Researcher: The target is a DUF3768 domain-containing protein from Alphaproteobacteria.

Target sequence: MDASSHEQSTLIRDMNDAFRRTFAGGLVMTTQGVRDLPNDRQRQLLQALRSFNEFSEDNDPYGEHDFGAVTVGDDRFFWKIDYYDTDLAGHSPDATDPAVTRRVMTLMRADEY

Starting minibinder sequence: PDQKVFRRYLEEIRRNPEFGVEILEIGDDSFIVKYKGKEYVVEVVEIFVDEKGNPLLIFMRIVPNNDELYHSLMKIFHQLLQ

Modeller: Every structure and binding outcome here is a prediction from modelled complexes, not a measurement.

Researcher: Would changing the binder's glutamine 82 to lysine disrupt binding to the target?

Modeller: No, predicted binding looks undisturbed. Gln82, at the binder's tail, only grazes the target's Arg102. Lysine puts a positive charge near that arginine, but a chain end may be free enough to tolerate it. The starting design remains the running best.

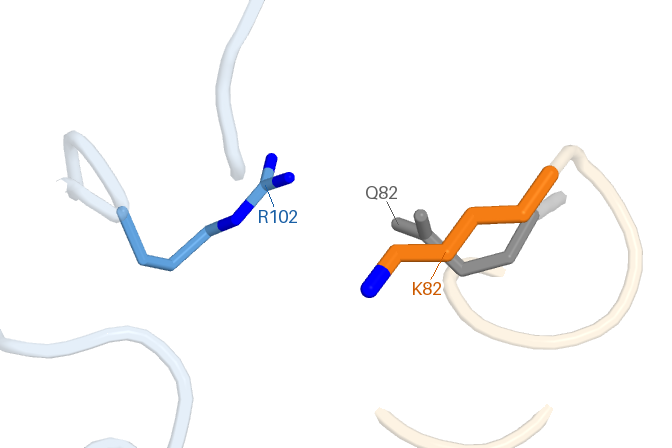
Glutamine 82 to lysine beside target Arg102, with the old side chain gray, the new one orange and target residues blue. Throughout, dashed lines are the polar contacts of just the one model drawn; the text goes by what most predictions agree on, which may be fewer bonds.

Researcher: Classify the variant with asparagine 65 to methionine and aspartate 67 to valine as affinity-enhancing, affinity-reducing or neutral.

Modeller: Strongly affinity-reducing, by prediction. The binder's loop residue Asn65 hydrogen-bonds to target Gln32, and Asp67 in helix 2 forms a salt bridge with target Arg35. The hydrophobic replacements cannot supply those bonds, and the variant has no reliable placement on the target. Either substitution, or both, could be responsible.

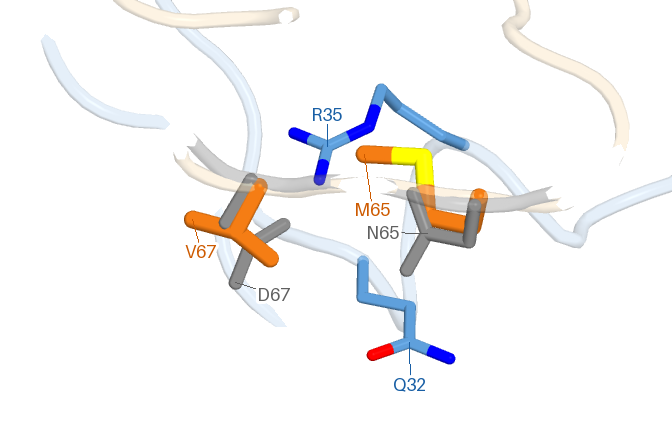
Asparagine 65 to methionine and aspartate 67 to valine, overlaid on the earlier design's pose, with target Gln32 and Arg35.

Researcher: Tell me plainly whether leucine 57 to isoleucine helps or harms binding.

Modeller: Neither, really, in the prediction. From the binder's strand 4, Leu57 rests against target Phe23, Val28 and Leu46. Isoleucine keeps Phe23 and Val28, while binder His78 picks up target Leu88. Reaching Leu46 from here seems dispensable.

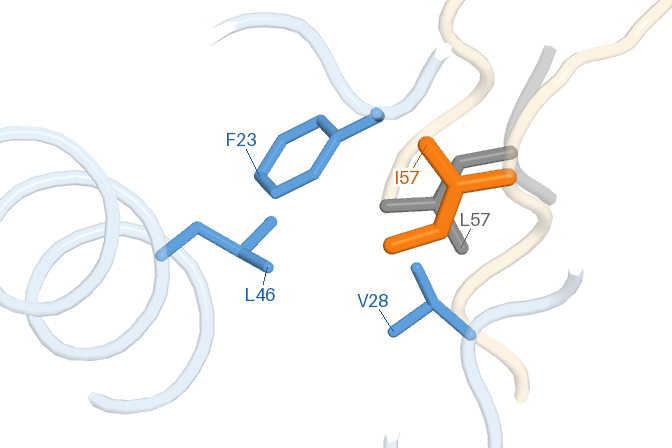
Leucine 57 to isoleucine, with target Phe23, Val28 and Leu46.

Researcher: Is binding impaired by tyrosine 70 to asparagine?

Modeller: Yes, predicted binding is impaired. Tyr70, in the binder's helix 2, lies against target Met29, Thr30 and Arg35, and hydrogen-bonds to both the backbone and side chain of Thr30. The variant's pose is uncertain. Asparagine can form hydrogen bonds, but probably lacks the reach and broad surface of the ring.

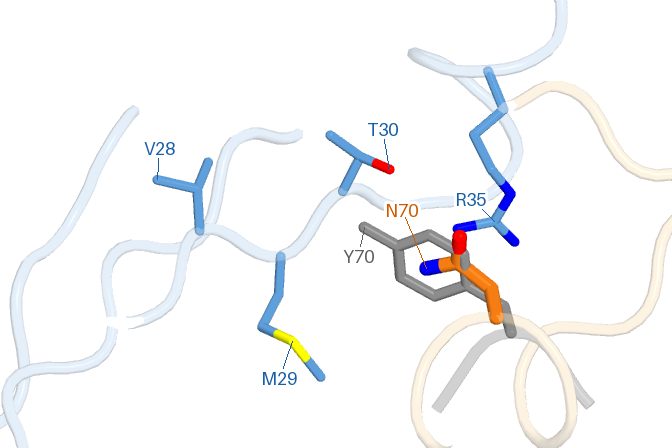
Tyrosine 70 to asparagine, with target Val28, Met29, Thr30 and Arg35.

Researcher: Does the aspartate 67 to threonine variant show enhanced affinity over the running best?

Modeller: No, computed affinity is comparable. The salt bridge to target Arg35 becomes a hydrogen bond, which suggests that a neutral polar partner is enough for this arginine.

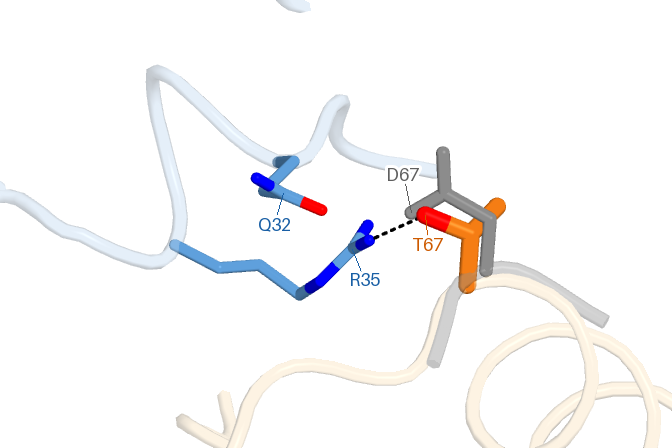
Aspartate 67 to threonine, with target Gln32 and Arg35.

Researcher: Would phenylalanine 59 to leucine disrupt binding?

Modeller: No, it greatly enhances predicted binding, and this variant becomes the running best. Phe59, on the binder's strand 4, touches target Thr30, Val34, Gln42, Leu46 and Leu107. Leucine keeps only Leu46, and binder Val45 loses target Gln42. Those losses don't explain the gain. Possibly the rigid ring crowds this spot, and a smaller hydrophobic side chain lets the surfaces settle together.

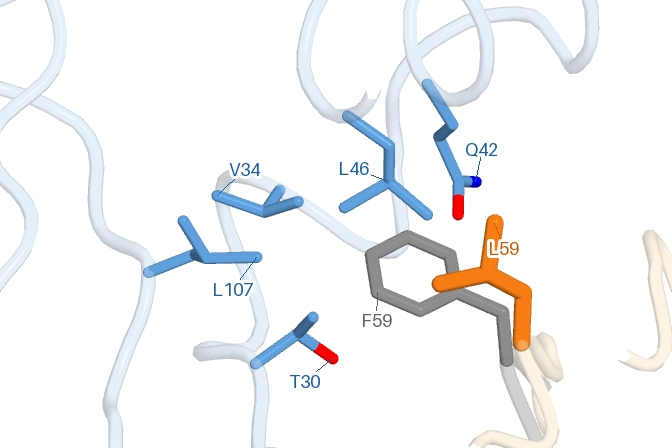
Phenylalanine 59 to leucine, with target Thr30, Val34, Gln42, Leu46 and Leu107.

Researcher: How would you classify phenylalanine 48 to tyrosine: affinity-enhancing, affinity-reducing or neutral?

Modeller: Neutral, as modelled, so it isn't kept. Either ring, projecting from the binder's strand 3, sits against target Phe23 and Leu46. The added hydroxyl finds no new partner.

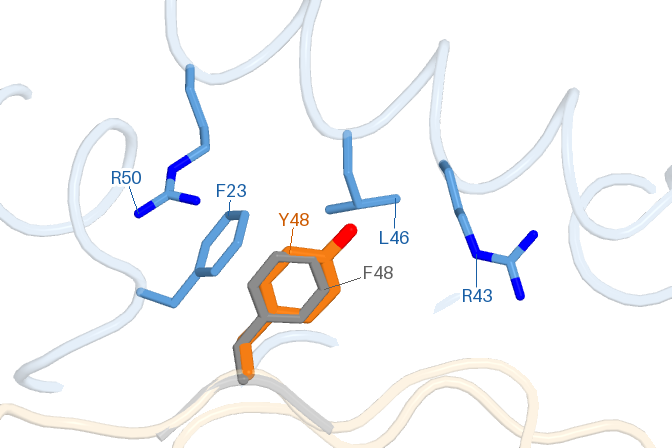
Phenylalanine 48 to tyrosine, with target Phe23, Arg43, Leu46 and Arg50.

Researcher: Does histidine 78 to asparagine help or harm?

Modeller: It helps predicted binding and joins Leu59 in the running best. His78, in the binder's helix 2, leans on target Arg102 and hydrogen-bonds to it. Asparagine keeps the bond but packs against target Leu27 and Leu88, and binder Met74 now reaches Leu27 too. A smaller polar residue may let the helix lie closer.

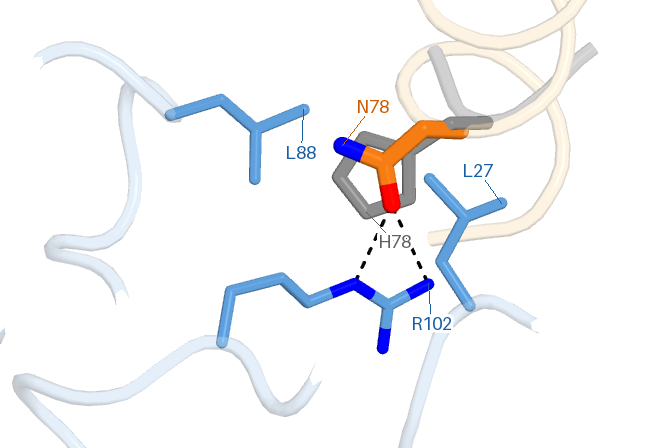
Histidine 78 to asparagine, with target Leu27, Leu88 and Arg102.

Researcher: Is binding impaired by arginine 61 to leucine?

Modeller: Yes, severely, according to the prediction. Arg61 extends from the binder's strand 4 to hydrogen-bond with target Asn39 and the backbone of Arg35 and Leu37. Leucine's side chain is shorter and donates no hydrogen bonds, which likely explains why no dependable bound arrangement emerges.

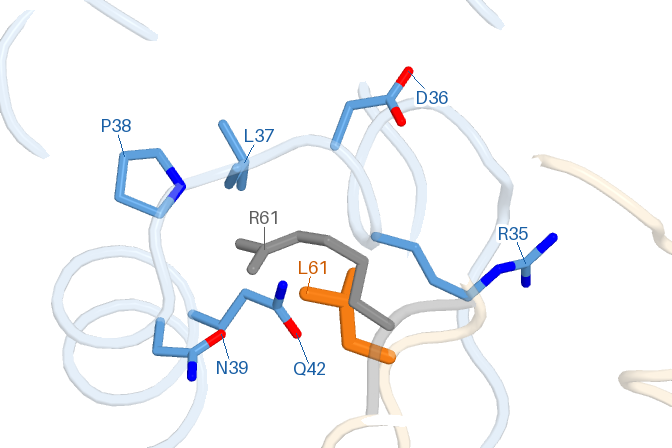
Arginine 61 to leucine, with target Arg35, Leu37, Asn39 and their neighbours.

Researcher: With Asn78 now in the binder, does phenylalanine 48 to tyrosine enhance affinity over the running best?

Modeller: No, expected affinity is comparable. Both rings again meet target Phe23 and Leu46, and the binder retains Phe48.

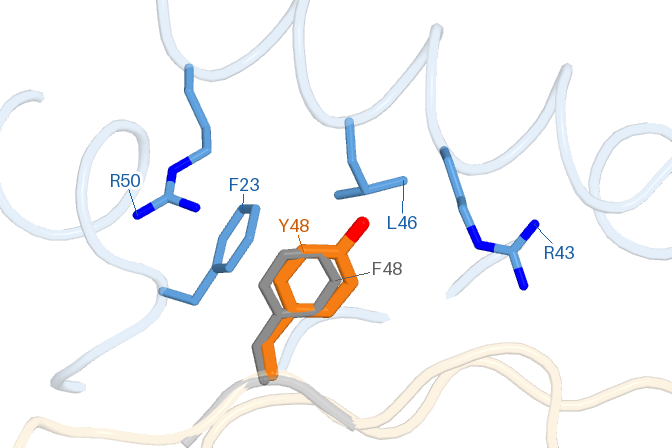
Phenylalanine 48 to tyrosine, beside target Phe23, Arg43, Leu46 and Arg50.

Researcher: Would arginine 61 to histidine disrupt binding?

Modeller: Yes, modelled binding is weaker. Histidine still bonds to target Asn39 and the Arg35 backbone, but misses the Leu37 backbone. Binder Val45 also loses its backbone hydrogen bond to target Arg43, and binder Asn65 switches its bond from target Asp36 to Gln32. The penalty is milder than with leucine, consistent with histidine doing part of the job of arginine's long, branched donor group.

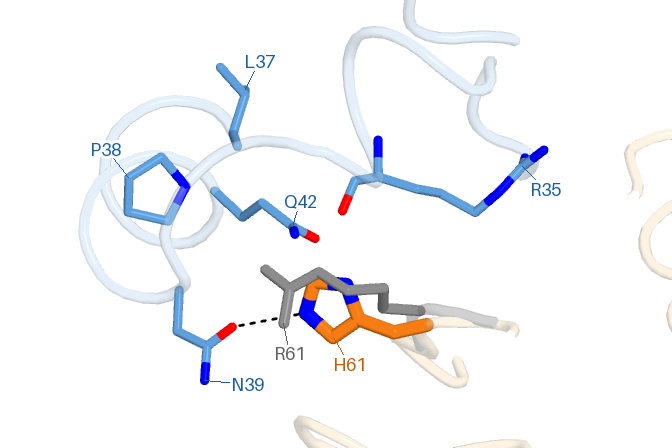
Arginine 61 to histidine, with target Arg35, Leu37, Pro38, Asn39 and Gln42.

Researcher: Classify valine 45 to threonine as enhancing, reducing or neutral for affinity.

Modeller: Neutral in the prediction. Val45, on the binder's strand 3, touches target Asn39, as does the similarly shaped threonine. The backbone hydrogen bond to target Arg43 disappears at no evident cost.

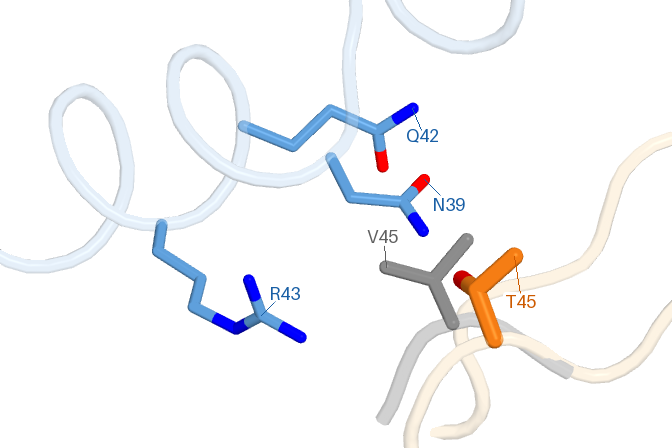
Valine 45 to threonine, with target Asn39, Gln42 and Arg43.

Researcher: Tell me whether leucine 56 to phenylalanine, together with leucine 59 to glutamate, helps or harms.

Modeller: Neither, really: predicted binding holds level, though these strand 4 substitutions rearrange the contacts. Binder Leu56 touches target Phe23 and Ala24, whereas phenylalanine meets Phe23, Val28 and Leu46 and forms a backbone-to-backbone hydrogen bond with Val28. Binder Glu59 gives up target Leu46 for hydrogen bonds to Asn39 and Gln42.

Elsewhere, binder Glu46, Phe48 and Asp50 gain target Asn39, Arg43 and Ala24, respectively. Binder Phe48 and Leu57 lose target Phe23, and binder Val45 loses its bond to target Arg43. The gains and losses may cancel, and neither substitution is kept.

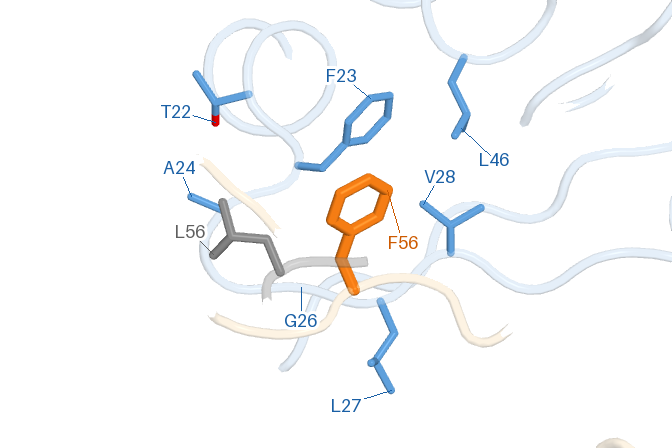
Leucine 56 to phenylalanine, with target Phe23, Ala24, Val28, Leu46 and nearby residues.

Researcher: Is binding impaired by aspartate 67 to tryptophan plus lysine 75 to tryptophan?

Modeller: Yes, it is predicted to be badly impaired, with no trustworthy pose. In the binder's helix 2, Asp67 pairs with target Arg35, while Lys75 just brushes target Leu88. Losing the arginine's partner is a plausible cause, but so is the bulk of either tryptophan.

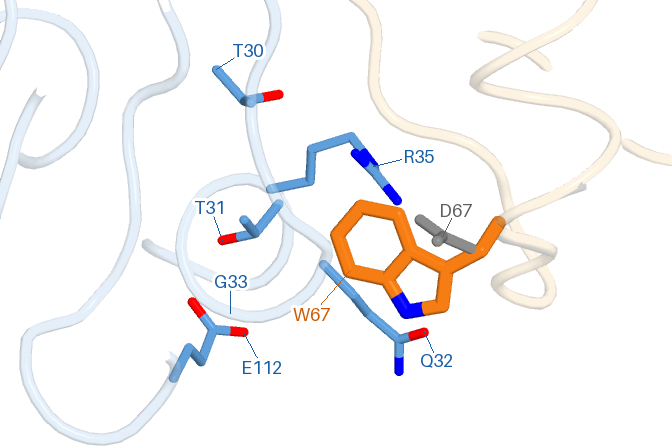
Aspartate 67 to tryptophan, overlaid on the earlier design's pose, with target residues including Thr30, Gln32, Arg35 and Glu112.

Researcher: Does the leucine 56 to tyrosine variant show enhanced affinity over the running best?

Modeller: No, predicted affinity is comparable. Tyrosine covers the same target residues, Phe23 and Ala24, and binder Val45 gains contact with target Gln42. There seems to be room for a ring here, but no reward for it.

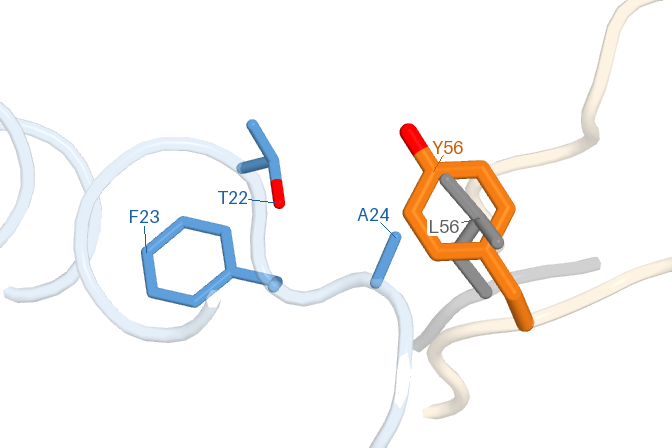
Leucine 56 to tyrosine, with target Thr22, Phe23 and Ala24.

Researcher: Would leucine 59 to threonine with asparagine 65 to tryptophan disrupt binding?

Modeller: Yes, computed binding falls sharply, and the variant can't be placed with confidence. In the running best, Leu59 contacts target Leu46, while Asn65 rests on target Gln32 and hydrogen-bonds to Asp36. Threonine may be too short, or tryptophan too large for the loop's polar surroundings. This variant can't separate the two.

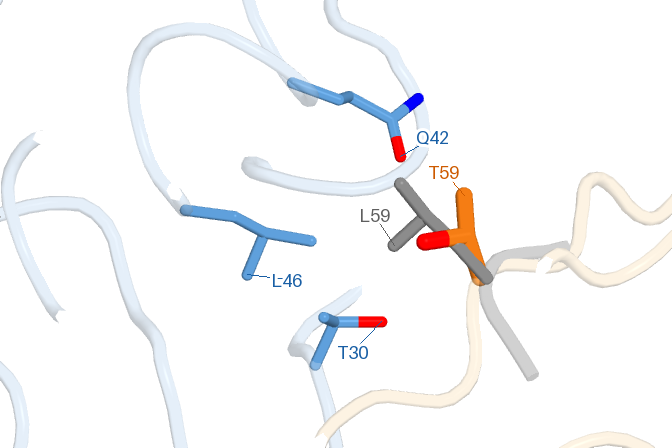
Leucine 59 to threonine, overlaid on the earlier design's pose, with target Thr30, Gln42 and Leu46.

Researcher: Classify the variant combining phenylalanine 48 to tyrosine and leucine 57 to alanine.

Modeller: Affinity-enhancing, by prediction, and both substitutions enter the running best. Binder Tyr48 keeps target Phe23 and Leu46. Binder Ala57 keeps target Phe23 and Val28 but releases Leu46, and binder Val45 gains packing against target Arg43.

Tyrosine alone is neutral on the same background, which points to the alanine or to the pairing. Isoleucine at 57 also releases Leu46 without benefit, so reduced bulk may matter more than shedding that contact.

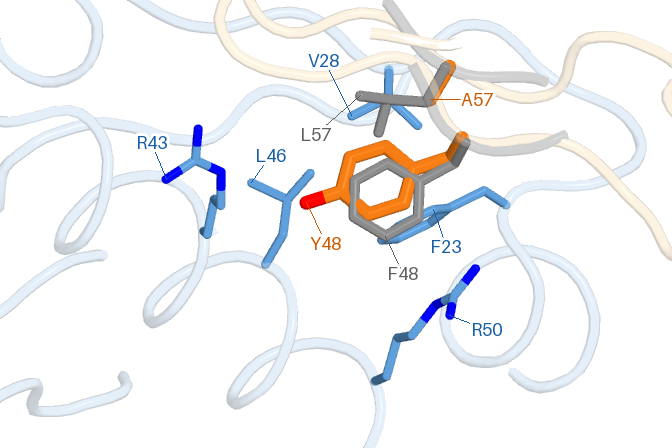
Phenylalanine 48 to tyrosine and leucine 57 to alanine, with target Phe23, Val28, Arg43, Leu46 and Arg50.

Researcher: Plainly, does asparagine 78 to lysine help or harm?

Modeller: Neither, as modelled, so asparagine stays. Binder Asn78 touches target Leu27 and hydrogen-bonds to Arg102. Lysine instead bonds to the target's Thr86 backbone and lies along Leu88 and Arg102, where repulsion between the positive charges may offset the new contacts.

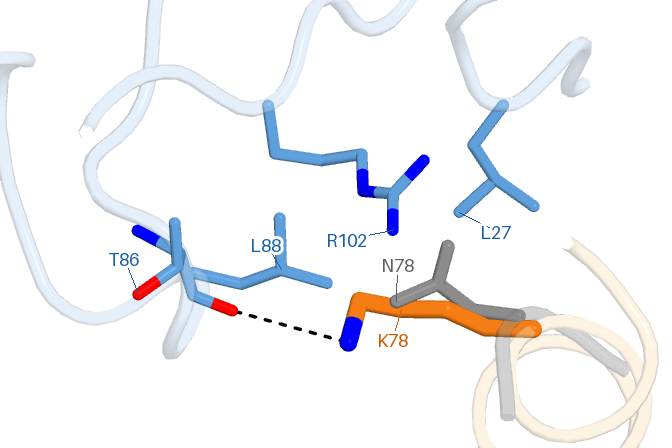
Asparagine 78 to lysine, with target Leu27, Thr86, Leu88 and Arg102.

Researcher: Which design is best overall?

Modeller: The one carrying phenylalanine 48 to tyrosine, leucine 57 to alanine, phenylalanine 59 to leucine and histidine 78 to asparagine. Its predicted binding is far better than the starting design's, and its interface is modelled with confidence.

Final sequence: PDQKVFRRYLEEIRRNPEFGVEILEIGDDSFIVKYKGKEYVVEVVEIYVDEKGNPLAILMRIVPNNDELYHSLMKIFNQLLQ

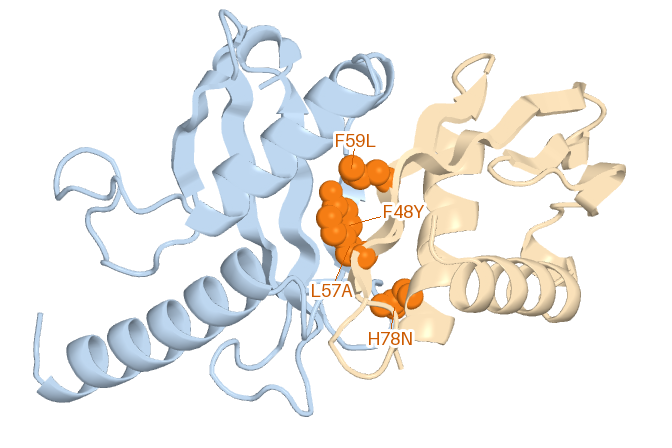
The whole final complex, with the target pale blue, the binder pale orange and side chains that differ from the start as orange spheres.

Researcher: What does this target want from a binder?

Modeller: The predictions favor two anchors on the binder: arginine at 61, bonding to target Asn39 and the backbone of Arg35 and Leu37, and tyrosine at 70, covering target Met29 and bonding to Thr30. Small polar residues appear to suit binder positions 65 and 67, facing target Gln32, Arg35 and Asp36, although the losses there all come from paired substitutions.

Against the target's hydrophobic patch of Phe23, Val28 and Leu46, they favor modest side chains: leucine at 59, and alanine at 57 alongside tyrosine at 48. At binder position 78, near target Leu27 and Arg102, asparagine is preferred to histidine, and lysine does about as well as asparagine. Binder positions 45, 56 and 82 tolerate the substitutions tried.

The predictions argue against shortening either anchor, restoring phenylalanine at 59, or making the polar positions 65 and 67 bulky or hydrophobic. On this surface, a side chain that touches more of the target does not necessarily improve predicted binding.